Designing a nanobody against a YCII-related protein

A tryptophan, with two prolines just before it and two acidic residues just after, marks a surface loop of the target, a YCII-related domain-containing protein from Actinomycetes. The binder is a nanobody, numbered sequentially along its chain. Every structure and outcome here comes from prediction, not from an assay.

Target sequence: MAEYFLVTQIPGPAWDESRPRREQDGWDEHATFVDGLVNEGVVVFGGPVGDPDFGPALLVFHAENETEIRRCLAGDPWMETILIIEGIQPWSIWVGTPPG

Starting binder: QVQLVESGGGSVQAGGSLRLSCAASGVTYRIRFIGWFRQAPGKQREFVAAISSRDDTTYYADSVKGRFTITRDNAKNTMYLQMDSLKPEDTAVYYCNALVLRRNGRAYNYWGQGTQVTVSS

Each mutant is built on and compared with the template, the best design so far, which changes only when a mutant beats it.

1. Does L99K, in CDR3, weaken or strengthen the binder's grip? Result: it is predicted to strengthen it greatly. Leu99 only grazes target Gly12 and Trp15. Lysine packs against both and Pro13, and hydrogen-bonds to the Trp15 backbone, so its long stem and polar tip seem to suit this loop. Binder Trp111 also gains a hydrogen bond to target Glu17, while binder Asn109 loses one. This mutant becomes the template.

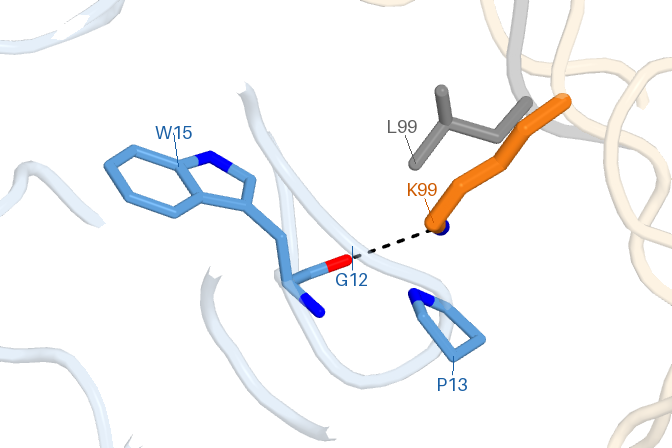
L99K beside target Gly12, Pro13 and Trp15, with the old side chain gray, the new one orange and target residues blue. These views use one predicted model apiece and draw its polar contacts as dashes; the text counts only contacts that most of the models share.

2. Is Y59K in CDR2, with N104D in CDR3, deleterious to binding? Result: no, the pair is predicted to be advantageous. Tyr59 rests on target Pro13 and Glu80, whereas lysine keeps only Glu80, whose charge it may complement. Residue 104 skims target Pro56 either way. The credit cannot be divided, and both replacements join the template.

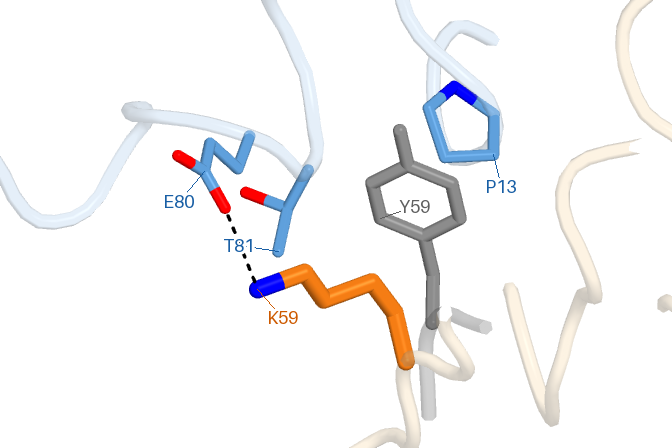
Y59K with target Pro13, Glu80 and Thr81.

3. After K59R and R106H, how well does the binder bind? Result: about as well as before, by prediction. Arg59 adds a salt bridge and a backbone hydrogen bond to target Glu80. In CDR3, His106 retains arginine's contact with target Phe54 and adds Gly55. These extra contacts bring no net gain, so the template stays.

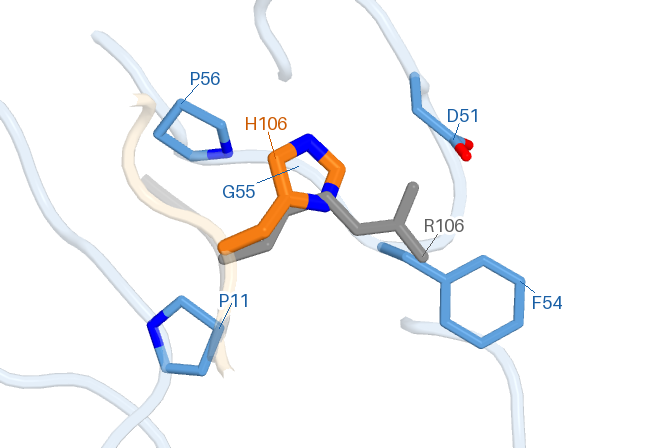
R106H with target Asp51, Phe54 and Gly55.

4. Suppose R32I, in CDR1, and R106L are introduced: what happens? Result: predicted binding weakens sharply. Arg32 brushes target Ile84 and Arg106 lies against target Phe54, but neither replacement holds a steady contact. Binder Lys99 also stops packing on target Trp15. Either lost arginine could be responsible.

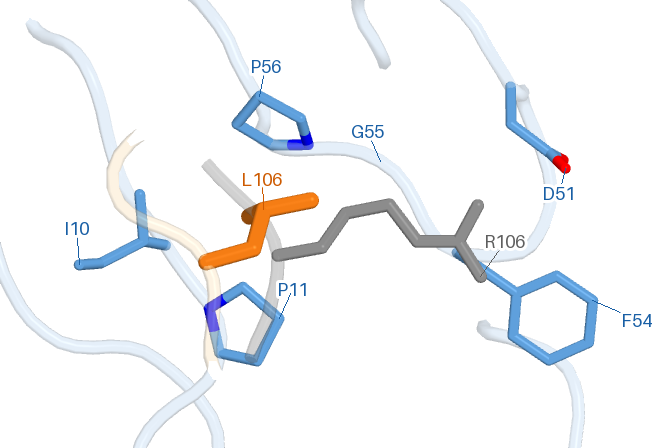
R106L with target Asp51, Phe54 and Pro56.

5. Does the mutant with F33W in CDR1 and L101Q in CDR3 outperform the template? Result: no, they are predicted to perform alike. Phe33 covers target Gly12, Pro13 and Ile84, while the larger tryptophan keeps only Pro13. Gln101 improves on leucine's faint contacts, packing against target Ile10 and hydrogen-bonding to Glu86. A loss and a gain may cancel.

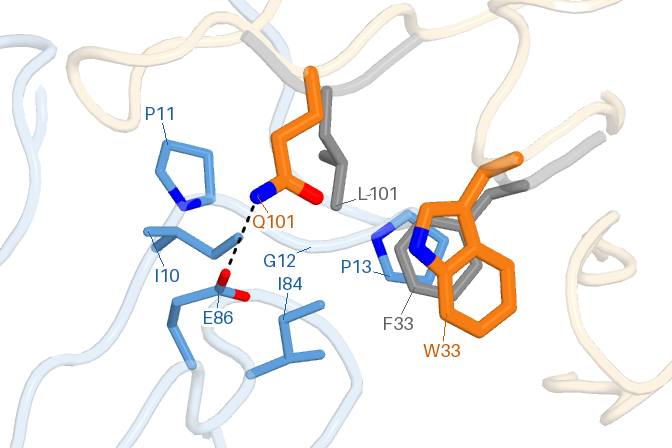
F33W and L101Q with target Ile10, Pro13, Ile84 and Glu86.

6. Do A107S and N109S, both in CDR3, loosen or tighten the grip? Result: they are predicted to tighten it. Ala107 has no steady contact, and Asn109 packs against target Glu17. Both serines hydrogen-bond to Glu17, and Ser107 also rests on target Pro11. Binder Lys99 gains a salt bridge to Glu17 but loses its packing on Trp15, and binder Trp111 leaves Glu17. Small hydroxyl groups plausibly let several partners share one carboxylate. Both replacements enter the template.

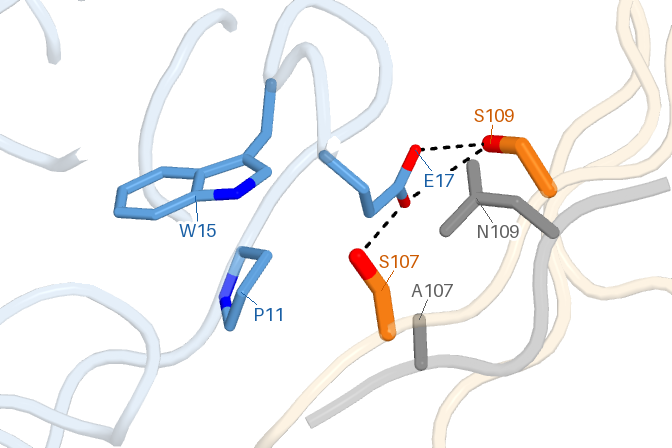
A107S and N109S with target Pro11, Trp15 and Glu17.

7. Is R32K with S107L harmful to binding? Result: yes, severely, in the model. Leu107 still meets target Pro11 but cannot make serine's hydrogen bond to Glu17. Lys32 grazes target Ile84 just as arginine does. The contacts point toward position 107, yet both mutants lacking Arg32 fare very poorly, so that residue may matter too.

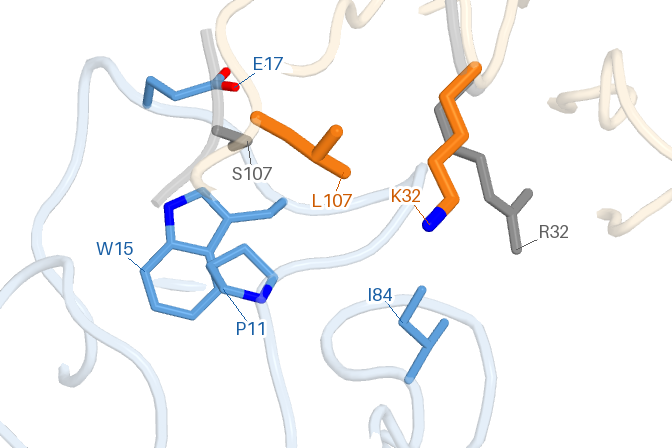
S107L and R32K with target Pro11, Glu17 and Ile84.

8. How does the binder fare after Y108K and S109Q in CDR3? Result: it is predicted to bind less well. Lys108 loses tyrosine's light touch on target Glu17. Gln109 trades serine's hydrogen bond for bonds to target Asp16 and the Glu17 backbone. Binder Lys99 loses its salt bridge and Ser107 leaves target Pro11, suggesting that the new bonds displace a better arrangement.

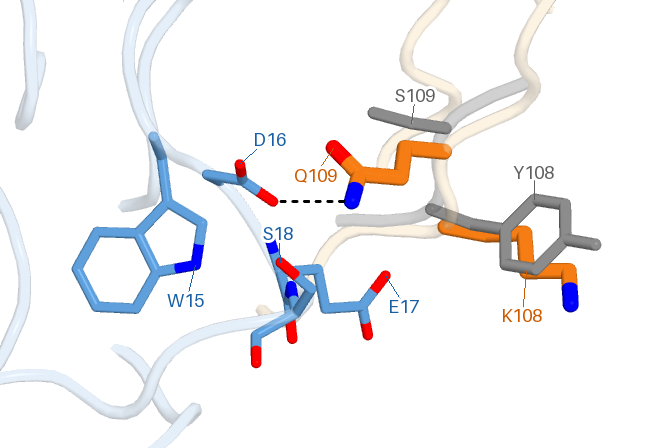
S109Q and Y108K with target Asp16 and Glu17.

9. What if K59Y and S107A restore two starting residues? Result: binding is expected to weaken. Tyr59 regains target Pro13 but offers Glu80 no positive charge. Ala107 lies against target Pro11 and Glu17 without serine's hydrogen bond. This mutant alone cannot show which loss counts.

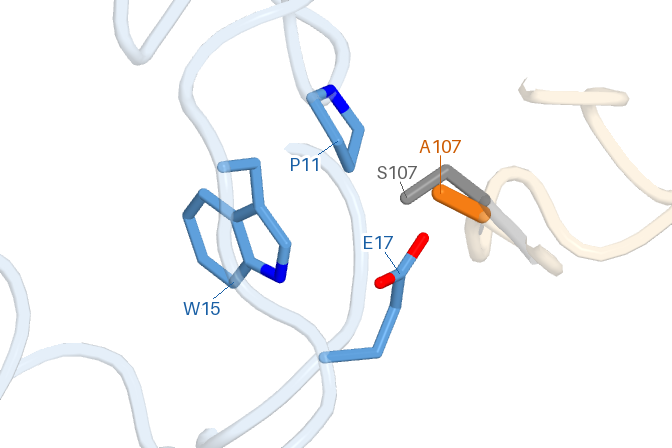
S107A with target Pro11, Trp15 and Glu17.

10. Does the R106T, S107A mutant beat the template? Result: no, their predicted binding is similar. Thr106 keeps target Phe54 but gives up arginine's salt bridge to Asp51, and Ala107 again lacks the bond to target Glu17. Neither bond seems essential. Unless threonine compensates for alanine, the previous mutant probably suffers from Tyr59.

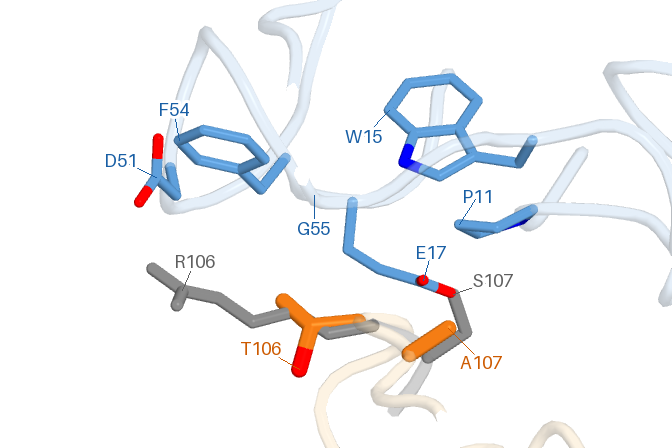
R106T and S107A with target Pro11, Glu17, Asp51 and Phe54.

11. Does S109K weaken or strengthen the hold on the target? Result: it is predicted to weaken it greatly. Serine's hydrogen bond to target Glu17 gives way to packing and a bond to that residue's backbone, and binder Ser107 loses target Pro11. Despite the opposite charges, Lys109 forms no salt bridge. A long side chain here probably crowds the group around Glu17.

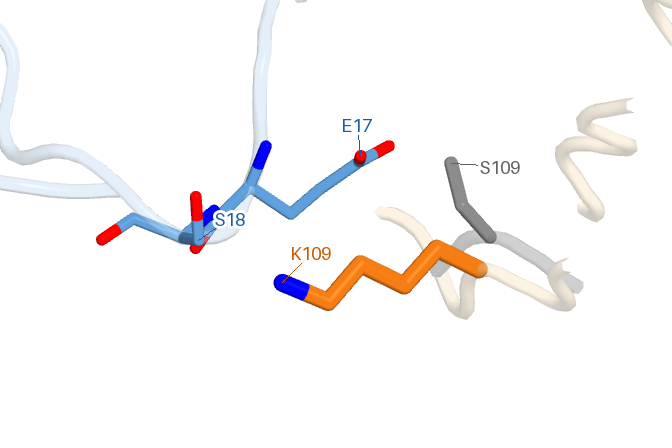
S109K with target Glu17 and Ser18.

12. Is L101D with D104E deleterious? Result: no, the pair is computed to be neutral. Asp101 drops leucine's marginal contacts with target Ile10, Pro11 and Ile84. Glu104 skims target Gly55 as well as Pro56. Both positions appear peripheral.

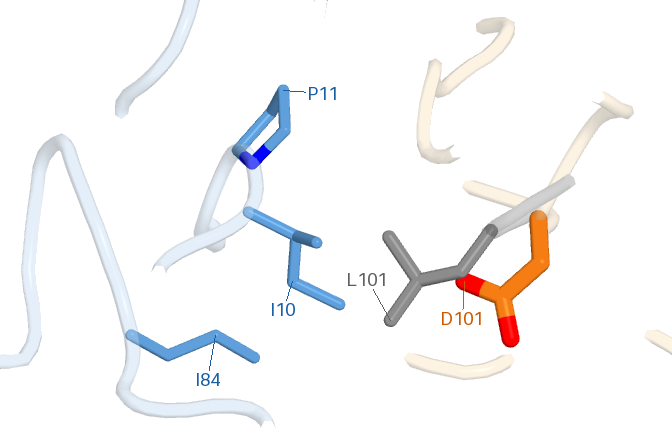
L101D with target Ile10, Pro11 and Ile84.

13. With A50V in CDR2 and D104W, how well does the binder bind? Result: less well than before, the model predicts. Valine sits against target Pro13 as alanine does, and Trp104 merely brushes target Gly55 and Pro56. Binder Ser107 loses target Pro11. Added bulk may be unwelcome, but the contacts do not reveal at which position.

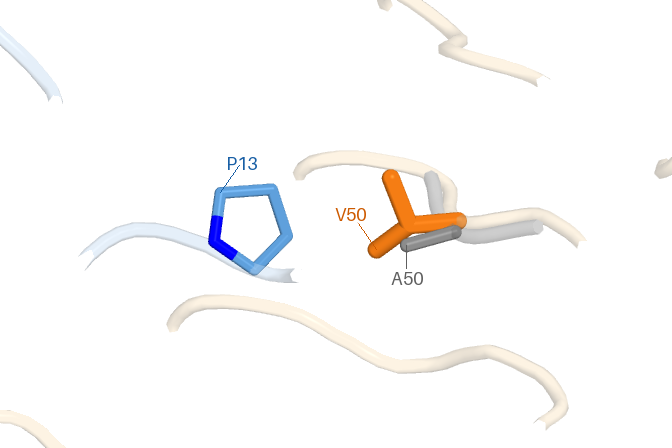
A50V with target Pro13.

14. Suppose S107N is introduced alone: what follows? Result: predicted binding weakens. Asparagine hydrogen-bonds to the backbone of target Pro11, giving up serine's packing there and its bond to Glu17. Since alanine can be tolerated, size is a likelier problem than the missing bond.

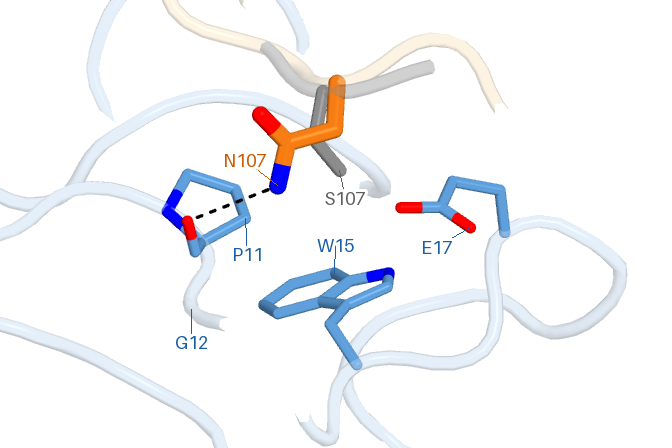
S107N with target Pro11, Gly12 and Glu17.

15. Does the K99N, G105L mutant in CDR3 outperform the template? Result: no, it is predicted to underperform badly. In the template, Lys99 engages target Gly12, Pro13, Trp15 and Glu17, while Gly105 lies lightly against target Ile10, Pro11 and Phe54 to Pro56. The mutant cannot be placed reliably on the target, so its contacts are unknown. Asparagine may be too short and lacks the charge, or leucine may not fit.

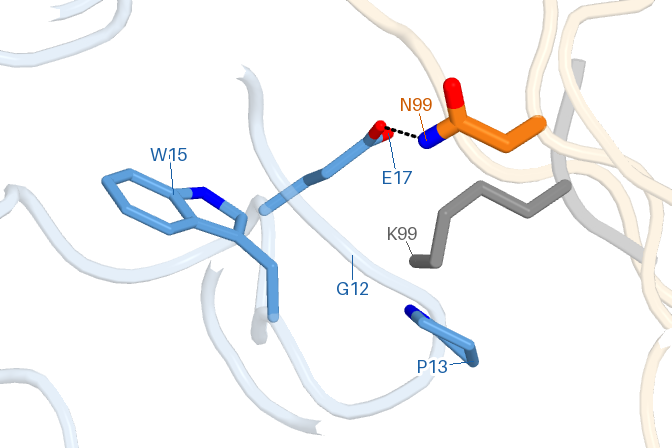
K99N with target Gly12, Pro13, Trp15 and Glu17.

16. Do S107A and S109Q strengthen or weaken the grip? Result: they are predicted to weaken it. Ala107 only grazes serine's partners, target Pro11 and Glu17. Gln109 again bonds to target Asp16 and the Glu17 backbone, and binder Lys99 shifts its packing from target Gly12 and Pro13 to Trp15. Recurring in two weaker mutants, glutamine is the likelier cause.

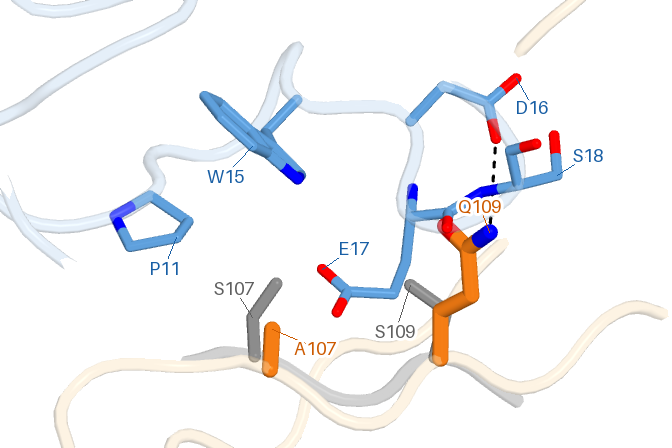
S109Q and S107A with target Pro11, Asp16 and Glu17.

17. Is Y108I detrimental to binding? Result: no, it is predicted to be neutral. Isoleucine, like tyrosine, makes only glancing contact with target Glu17, so the aromatic ring appears dispensable.

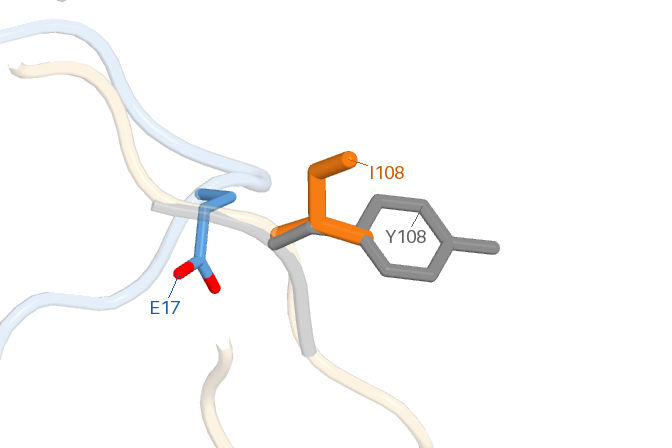
Y108I with target Glu17.

18. After S107H, how well does the binder bind? Result: less well, according to the prediction. Histidine packs against target Pro11 and Gly12 and bonds to the Pro11 backbone, but loses serine's bond to Glu17. As with asparagine, a larger side chain seems to fit poorly despite its new contacts.

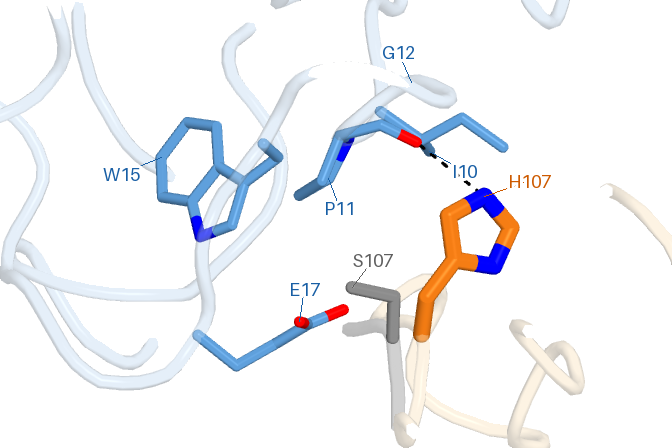
S107H with target Pro11, Gly12 and Glu17.

The best design is the sixth mutant, carrying Y59K, L99K, N104D, A107S and N109S. It is predicted to bind far better than the start, with a confidently modelled interface.

Final binder: QVQLVESGGGSVQAGGSLRLSCAASGVTYRIRFIGWFRQAPGKQREFVAAISSRDDTTKYADSVKGRFTITRDNAKNTMYLQMDSLKPEDTAVYYCNAKVLRRDGRSYSYWGQGTQVTVSS

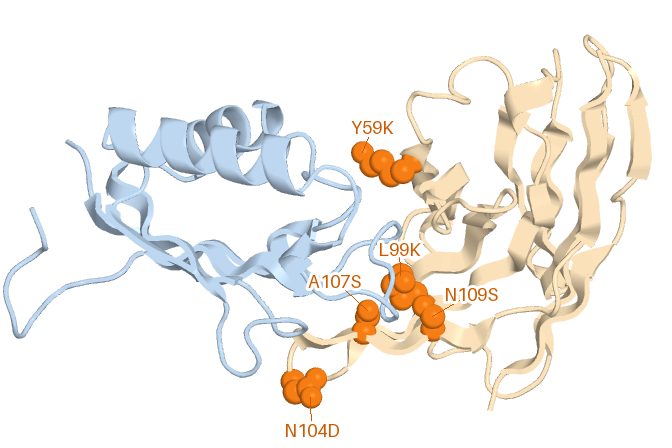
The final complex, with the target pale blue, the binder pale orange and side chains that differ from the start as orange spheres.

What does this target want? The predictions favor a binder centered on the target loop from Pro11 to Arg19. Binder Phe33, Phe37, Phe47 and Ala50 give target Pro13 and Ala14 a nonpolar seat, and binder Arg45 pairs with target Asp16. Lysine at 99, the clearest single gain, lies along that loop and reaches target Glu17, which it shares with small side chains, preferably serines, at 107 and 109. Position 59 appears to prefer a positive charge near target Glu80. At 106, arginine, histidine and threonine all keep contact with target Phe54, while positions 101 and 108 allow some variety.

The predictions disfavor larger residues at 107 and long ones at 109, even when they add hydrogen bonds. Replacing Arg32, placing leucine at 106 or adding bulk at 50, 104 or 105 also looks risky, though these changes appear only in pairs.